# Side-chain chemistry of a minibinder against the ATP synthase epsilon chain

A patch of beta strands bearing leucine and isoleucine side chains, bordered by charged residues and exposed backbone groups, poses a problem of balance: a binder has to cover the nonpolar surface without stranding polar groups away from water. The site studied here belonged to the chloroplastic ATP synthase epsilon chain of Phaeodactylum tricornutum.

Target sequence: MVMNIRVLTPDRVICSTTADEVVLPGLTGQVGVLDGHAALITALETGLLRIKLNDKWTPIILCGGLAEIDRDRVTVLVNDVEELTDIGLSEATQELEKATLAVENAKTSKERLDASVELKKATARLEAVNYLS

Starting binder sequence: SEEEEKKLIKELKELVKEELEEILSEGKIDEKSYEDILNNFNNFIDSKDKDLFRAAMEFLDRAADNYEIKNEERRKEIKEVAEKLLQ

A model of the two together, with the target as the first chain:
């Protein structure tokens, strides 16, 4: 039996599809969801959502939000998703290195918070490269 | 009217903020994640797409059930104000 997943922003439906498995970027780590999962509401951090259908994983970069899981239904509410570009491994690695340095060089709490979000996005982009080719 | 709608939107945002504070305190989430989630719901409340607005309100209601939120008056008010905005 398959699950139904919806990913919504305030402006549009990002995806509405069936899936064999969903992996959510939870606050304390990845949350793997199969059909029949117990009911769960969880916060999501900026990171990579992965949707498995027919042995293929589709990645979506989420910019923070909430997920509700109830047996065969997953609903994800996020402010935004990041558009996946045709970025290569070398470019994604360089972006990760740049984001890492930005965190290390941050001097205020606001700078560190902003840099940490960008580091999470860069990490997600690098992970996503594995699914784009 | 536009003035009435603006008043209802403001009222709904305050009610949703209070409900989210209770729901998310049970989840032990950090302050940045809380702020992002609150901003997310405010943006869904402002949405021009009524189906997306409805989806967000239904999400909130299911979350309140999941965490057994006992403030029934607030939950009722949220539903009433949301229904007025959907008309």
């Amino acid at each position: 039996m398959v699950m139904n997943i919806r990913v919504l922003t305030p402006d549009r439906v990002i995806c509405s599809t069936t899936a064999d498995e969903v992996v959510l970027p939870g606050l304390t780590g990845q949350v793997g969801v199969l059909d029949g999962h117990a009911a769960l509401i969880t916060a999501l951090e900026t990171g990579l959502l992965r949707i498995k259908l027919n042995d293929k994983w589709t990645p979506i970069i989420l910019c923070g939000g909430l997920a509700e899981i109830d047996r065969d239904r997953v609903t994800v509410l996020v402010n935004d998703v990041e558009e996946l570009t045709d970025i290569g491994l070398s470019e994604a690695t360089q972006e990760l290195e740049k984001a890492t340095l930005a965190v290390e060089n941050a001097k205020t709490s606001k700078e560190r918070l902003d840099a940490s979000v960008e580091l999470k996005k860069a990490t997600a982009r690098l992970e996503a490269v594995n699914y784009l080719s | 009217s536009e003035e009435e709608e603006k008043k209802l939107i403001k009222e709904l945002k305050e009610l949703v903020k209070e409900e989210l504070e209770e729901i998310l305190s049970e989840g032990k989430i950090d302050e940045k994640s809380y702020e992002d989630i609150l901003n997310n719901f405010n943006n869904f409340i402002d949405s021009k797409d009524k189906d997306l607005f409805r989806a967000a309100m239904e999400f909130l209601d299911r979350a309140a059930d999941n965490y057994e939120i006992k403030n029934e008056e607030r939950r009722k008010e949220i539903k009433e104000v949301a229904e007025k905005l959907l008309q």

The 87-residue minibinder faced the target with its second and third helices. Each mutant carried one substitution in the binder and was compared with the baseline, meaning the best design up to that point. Nothing was measured experimentally; all structures and binding effects were computed predictions.

## 1. Methionine in place of Ala63

Methionine at binder position 63 was predicted to be neutral and was not kept. Alanine on the third helix had rested against target Ile41, and the longer methionine reached that same residue without finding another partner.

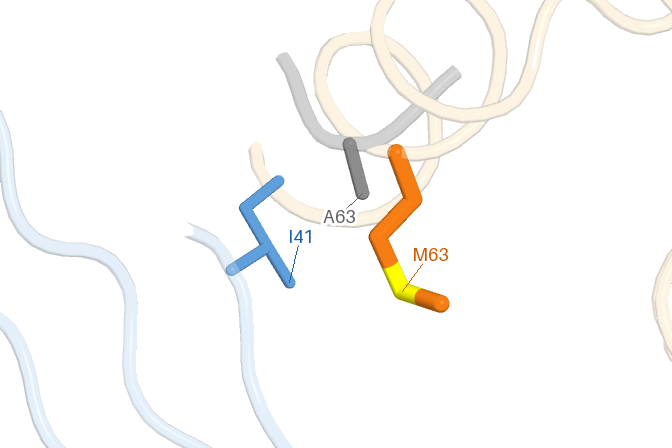
Methionine (orange) in place of binder Ala63 (gray), with target Ile41 in blue. Each close-up shows one of several predicted models, with close polar atoms joined by dashes; a bond that most other predictions lack is treated as absent in the text.

## 2. Phenylalanine in place of Tyr67

Predicted affinity decreased with phenylalanine in place of Tyr67. The tyrosine had lain against target Ile41 and hydrogen-bonded to its backbone. Phenylalanine lacks the hydroxyl, which may have helped anchor this baseline, but the mutant could not be placed reliably enough to confirm that.

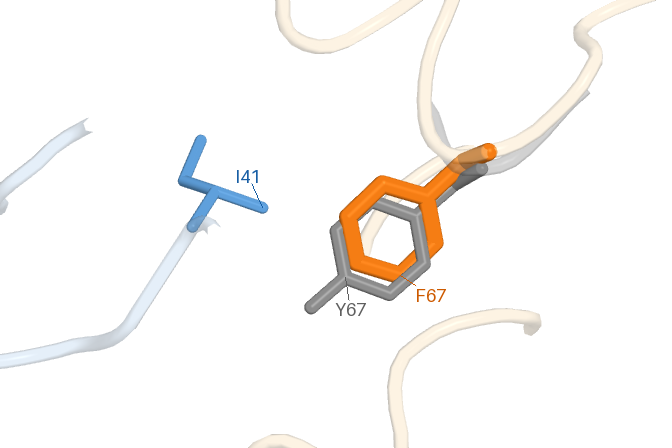
Phenylalanine in place of binder Tyr67, beside target Ile41.

## 3. Glycine in place of Ala56

Glycine in place of Ala56 scored level with the baseline, which stayed unchanged. Both residues only grazed target Leu77, so the alanine methyl group apparently added little to the interface.

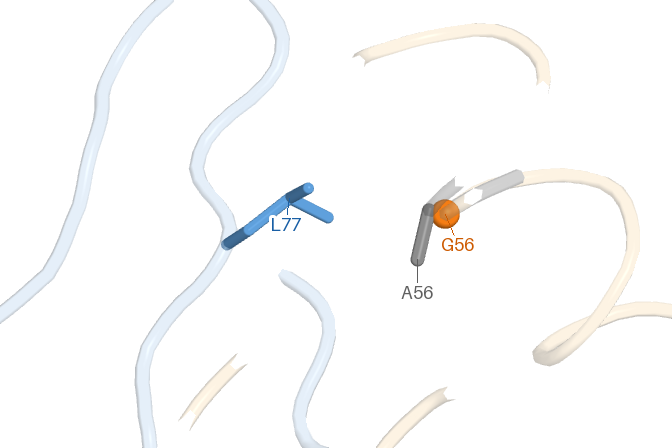
Glycine in place of binder Ala56, near target Leu77.

## 4. Arginine in place of Phe59

Arginine at position 59 was expected to hurt binding. Phenylalanine had covered target Leu66, Ala67, Glu68, Thr75 and Leu77, whereas the mutant had no dependable binding geometry. Burying a charge on this largely nonpolar surface was probably costly, even with an acidic residue nearby.

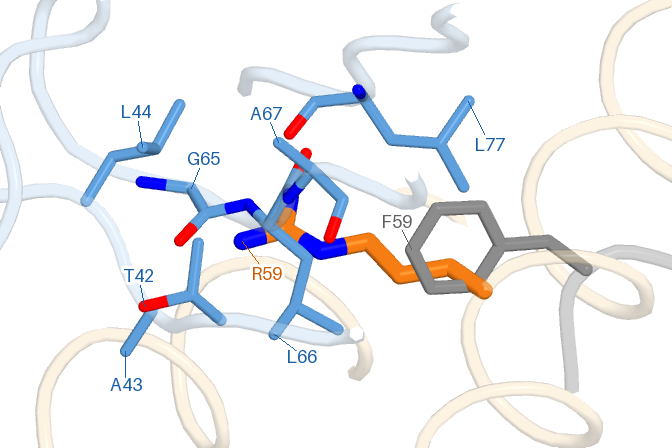
Arginine in place of binder Phe59, overlaid on the earlier design's pose, with target residues including Leu66, Ala67 and Leu77.

## 5. Leucine in place of Phe59

Predicted affinity increased greatly with leucine in place of Phe59, and this mutant became the baseline. Leucine kept the contacts with target Glu68, Thr75 and Leu77 while giving up those with Leu66 and Ala67 in this model. Binder Ile37 also reached target Ala43. A smaller side chain that was still nonpolar may have let the helices settle better against the strands.

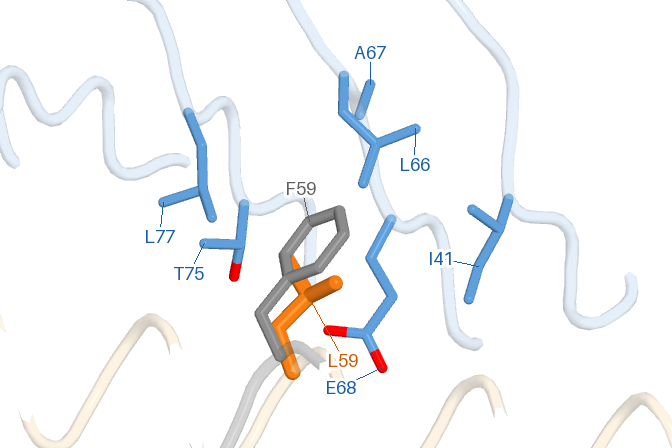
Leucine in place of binder Phe59, with target Ile41, Leu66, Ala67, Glu68, Thr75 and Leu77.

## 6. Serine in place of Phe44

Serine at position 44 was predicted to be severely damaging. From the second helix, the phenylalanine ring had spanned target Leu8, Thr9, Pro10 and Leu77. A small polar side chain presumably could not fill that space, and the mutant's position on the target became uncertain.

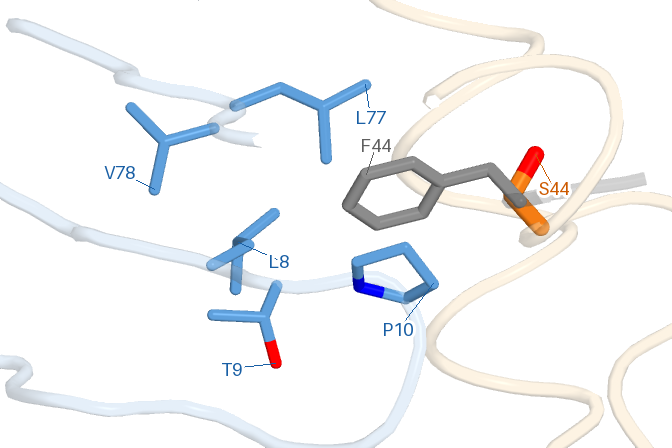
Serine in place of binder Phe44, with target Leu8, Thr9, Pro10, Leu77 and Val78.

## 7. Glycine in place of Phe44

The mutant with glycine in place of Phe44 scored far below the baseline. Glycine held no consistent contact with the target, and the binder adopted a different pose. This suggested that the ring helped set the orientation of the whole binder.

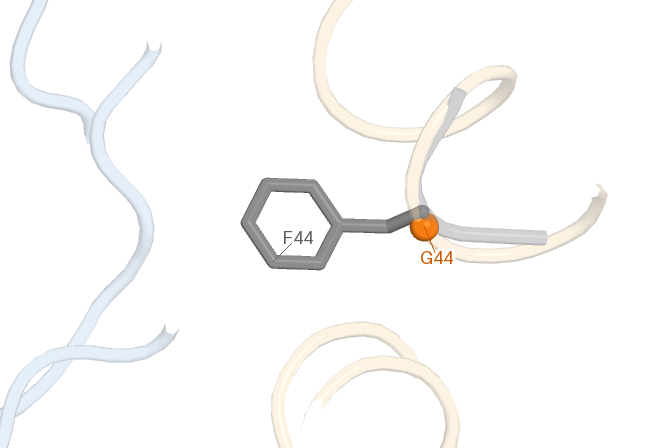
Glycine in place of binder Phe44, with the old binder overlaid on the new pose and no target residue near enough to draw.

## 8. Threonine in place of Phe44

Threonine at position 44 was predicted to be strongly deleterious, and no trustworthy bound arrangement emerged. It has one more methyl group than serine, but that apparently fell well short of replacing the broad ring between target Leu8, Pro10 and Leu77.

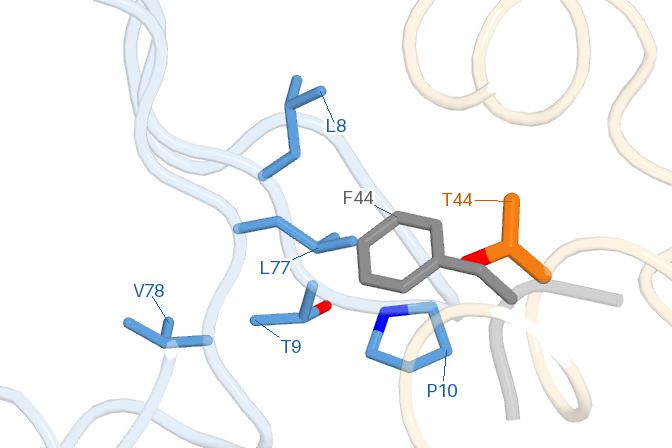
Threonine in place of binder Phe44, with target Leu8, Thr9, Pro10, Leu77 and Val78.

## 9. Tyrosine in place of Asn66

Tyrosine in place of Asn66 was predicted to be beneficial and joined Leu59 in the baseline. Asparagine had only brushed target Ala39, while tyrosine lay against target Leu40 and Ile41. Covering these nonpolar residues probably explained the gain, which came even though binder Tyr67 lost its hydrogen bond to the target backbone.

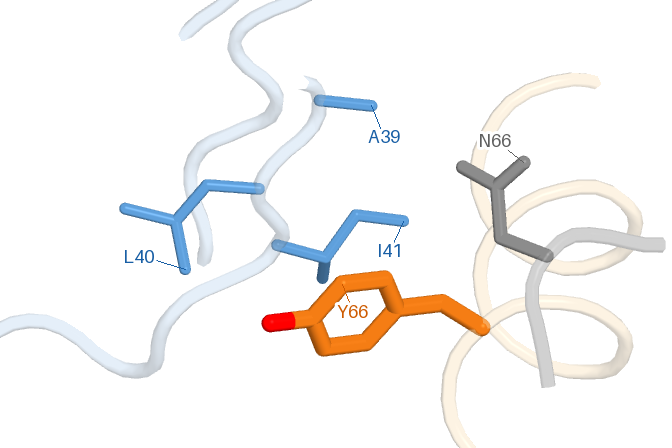
Tyrosine in place of binder Asn66, with target Ala39, Leu40 and Ile41.

## 10. Valine in place of Arg62

Predicted affinity decreased sharply with valine in place of Arg62. Arginine had both touched target Glu68 and formed a salt bridge with it. Valine still touched the glutamate but offered its carboxylate no opposite charge, making the lost ion pair the likely cause.

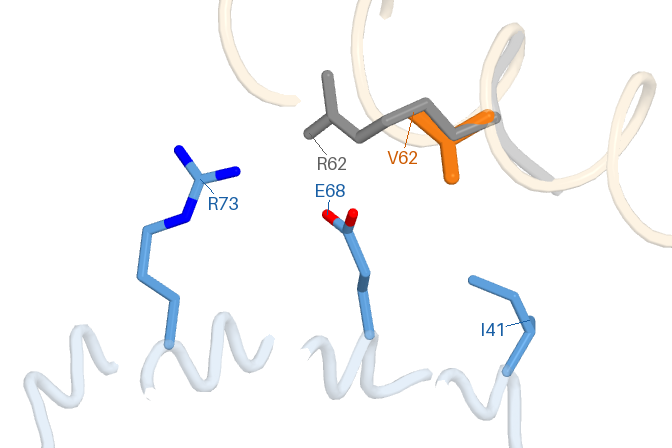
Valine in place of binder Arg62, with target Ile41, Glu68 and Arg73.

## 11. Threonine in place of Leu52

Threonine at position 52 scored below the baseline. Leucine had contacted target Leu8, Asp11 and Arg12; threonine contacted Leu8, Pro10 and Arg12 and hydrogen-bonded to the Pro10 backbone. The new bond apparently did not make up for the smaller nonpolar surface, although contacts also shifted elsewhere, including the loss of one between binder Ala63 and target Ile41.

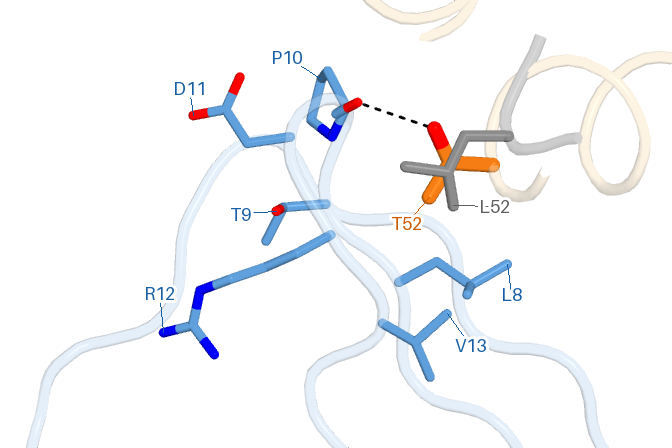
Threonine in place of binder Leu52, beside the target stretch from Leu8 to Val13.

## 12. Leucine in place of Tyr66

Leucine in place of Tyr66 was predicted to be tolerated without a clear gain, so tyrosine stayed. The leucine kept the contact with target Leu40 and exchanged target Ile41 for Ala39. The position therefore seemed to reward nonpolar bulk, whether aromatic or aliphatic.

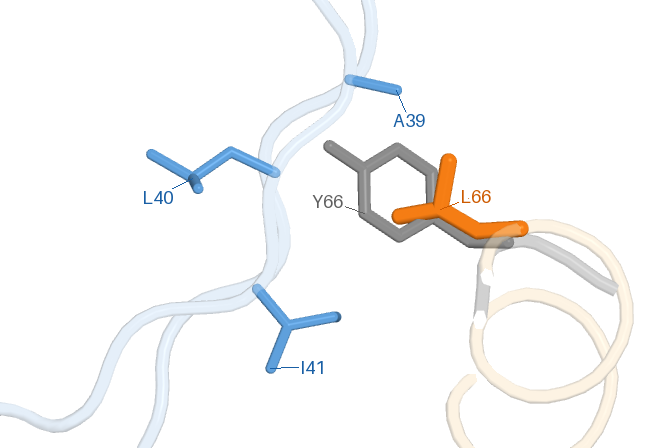
Leucine in place of binder Tyr66, with the old binder overlaid on the new pose and target Ala39, Leu40 and Ile41 drawn.

## 13. Leucine in place of Ala63

Predicted affinity was essentially unchanged with leucine at position 63, and the baseline kept alanine. Like alanine and methionine, leucine met only target Ile41. There appeared to be room for a larger side chain here but little to gain from it.

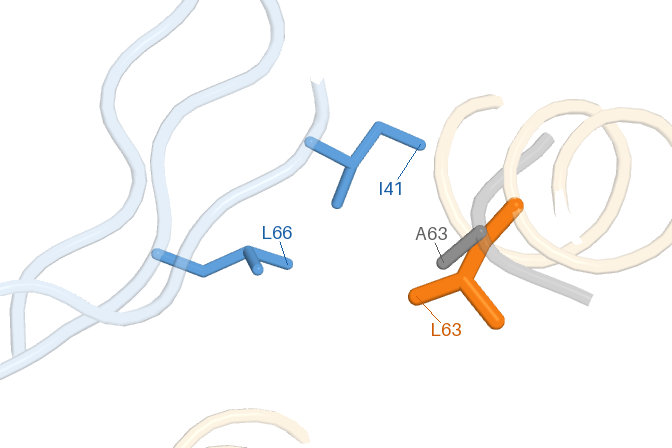
Leucine in place of binder Ala63, with target Ile41 and Leu66.

## 14. Proline in place of Tyr67

Proline in place of Tyr67 was expected to hurt binding badly. Tyrosine had still leaned on target Ile41 in this baseline, whereas proline made no lasting target contact. Proline also lacks the backbone NH used in helical hydrogen bonds, so distortion of the third helix may have added to the cost of losing the ring.

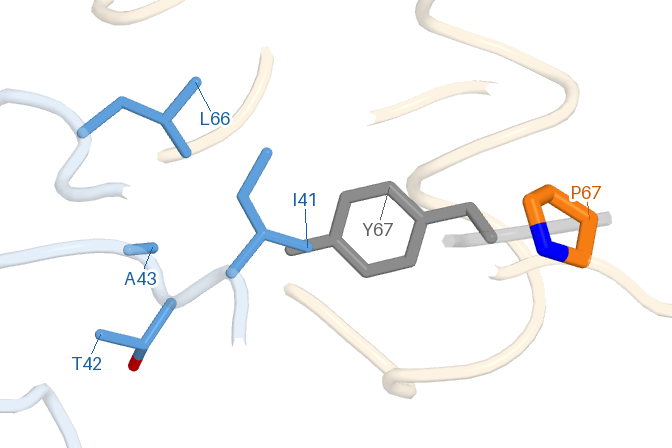
Proline in place of binder Tyr67, with target Ile41, Thr42, Ala43 and Leu66.

## 15. Glutamine in place of Ala56

With glutamine in place of Ala56, the mutant scored far below the baseline. Glutamine pressed against target Leu77, which alanine had scarcely reached, and binder Phe41 lost its own contact with that leucine. Since glycine had been tolerated, the likely problem was a long, polar side chain crowding a tight nonpolar space.

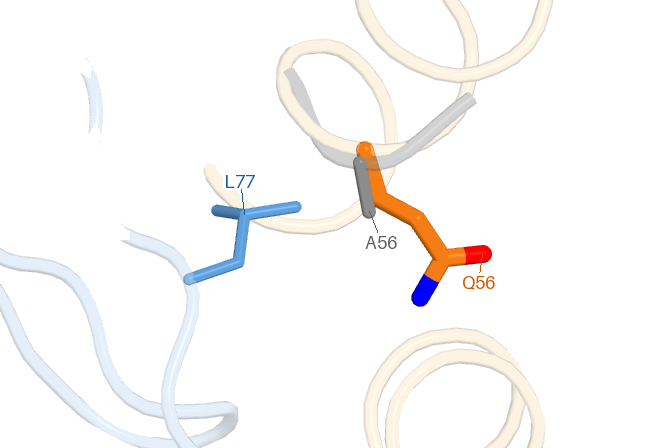
Glutamine in place of binder Ala56, beside target Leu77.

## 16. Histidine in place of Leu59

Histidine at position 59 was predicted to be highly deleterious. It touched target Leu66, Glu68 and Leu77 just as leucine had in the baseline, so those contacts did not explain the result. The cost of burying a polar ring was a plausible cause, consistent with the earlier arginine mutant.

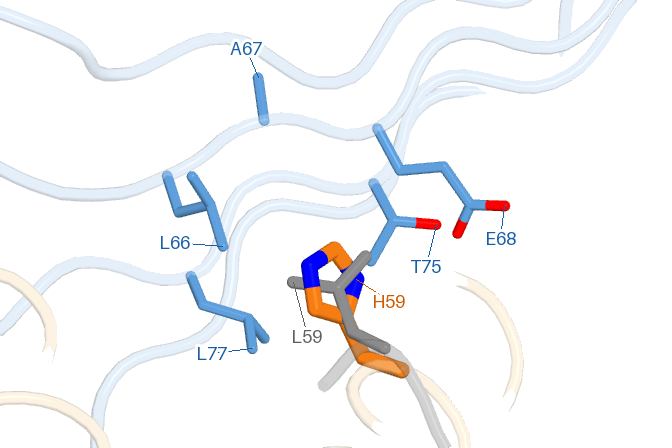
Histidine in place of binder Leu59, with target Leu66, Ala67, Glu68, Thr75 and Leu77.

## 17. Isoleucine in place of Asp36

Isoleucine in place of Asp36 was predicted to be advantageous and entered the baseline. Aspartate on the second helix had made only glancing contact with target Gly64, while isoleucine nestled against target Leu27, Ala43 and Gly65. Binder Lys32 also gained contact with target Leu27. Exchanging a carboxylate for a branched hydrocarbon probably extended the nonpolar interface.

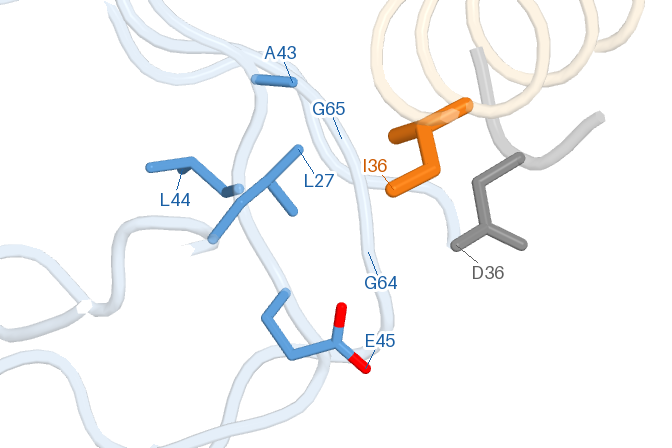
Isoleucine in place of binder Asp36, with target residues including Leu27, Ala43, Gly64 and Gly65.

## 18. Leucine in place of Asn40

Leucine at binder position 40 scored about the same as the baseline and was not carried forward. Asparagine had touched target Gly65 and Leu77 and hydrogen-bonded to Asn79. Leucine gave up that bond but spread across target Gly65, Leu66, Leu77, Val78 and Asn79, so broader packing may have offset the loss.

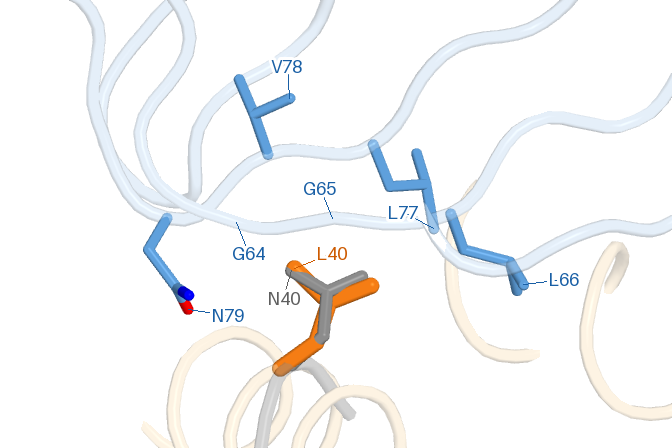
Leucine in place of binder Asn40, with target Gly64, Gly65, Leu66, Leu77, Val78 and Asn79.

## 19. Aspartate in place of Asn40

Predicted affinity decreased steeply with aspartate in place of Asn40. Aspartate touched target Leu77 and Asn79 and bonded to the latter through its own backbone, but no longer reached Gly65. Binder Ile36 also lost its contacts with target Leu27 and Ala43. Because aspartate resembles asparagine in size and leucine had been tolerated, an unpaired negative charge was the likeliest cause.

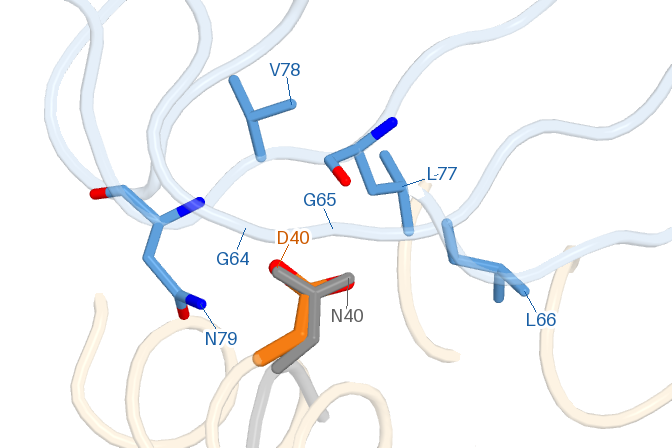
Aspartate in place of binder Asn40, with target Gly64, Gly65, Leu66, Leu77, Val78 and Asn79.

## The final design and what the predictions favored

The best design combined leucine in place of Phe59, tyrosine in place of Asn66 and isoleucine in place of Asp36. It scored far above the starting binder, and its interface was modelled with confidence.

Final binder sequence: SEEEEKKLIKELKELVKEELEEILSEGKIDEKSYEIILNNFNNFIDSKDKDLFRAAMELLDRAADYYEIKNEERRKEIKEVAEKLLQ

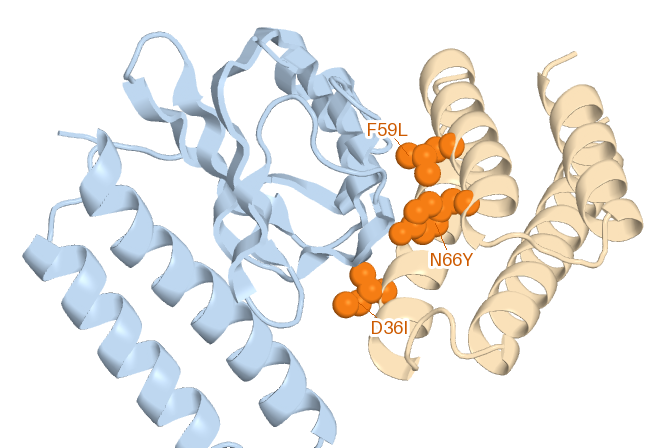
The whole final complex, with the target in pale blue, the binder in pale orange and the side chains that differ from the start as orange spheres.

The predictions favored a well-fitted nonpolar core around target Leu77. Binder position 44 did best with its large phenylalanine ring, while position 59 preferred leucine to phenylalanine. Beside this core, binder Arg62 supplied the positive partner for target Glu68.

Further out, the predictions favored nonpolar coverage: binder Leu52 against target Leu8, binder Ile36 against target Leu27 and Ala43, tyrosine or leucine at binder position 66 against target Leu40, and binder Tyr67 against target Ile41. Binder position 56 was best kept small, as alanine or glycine. Position 40 accepted uncharged asparagine or leucine, and position 63 accepted alanine, methionine or leucine.

The binder substitutions to avoid, as predicted, were small residues at position 44, arginine or histidine at 59, valine at 62, threonine at 52, glutamine at 56, aspartate at 40, and phenylalanine or proline at 67. Overall, the predictions favored nonpolar side chains sized to the available space, with the salt bridge to target Glu68 left intact.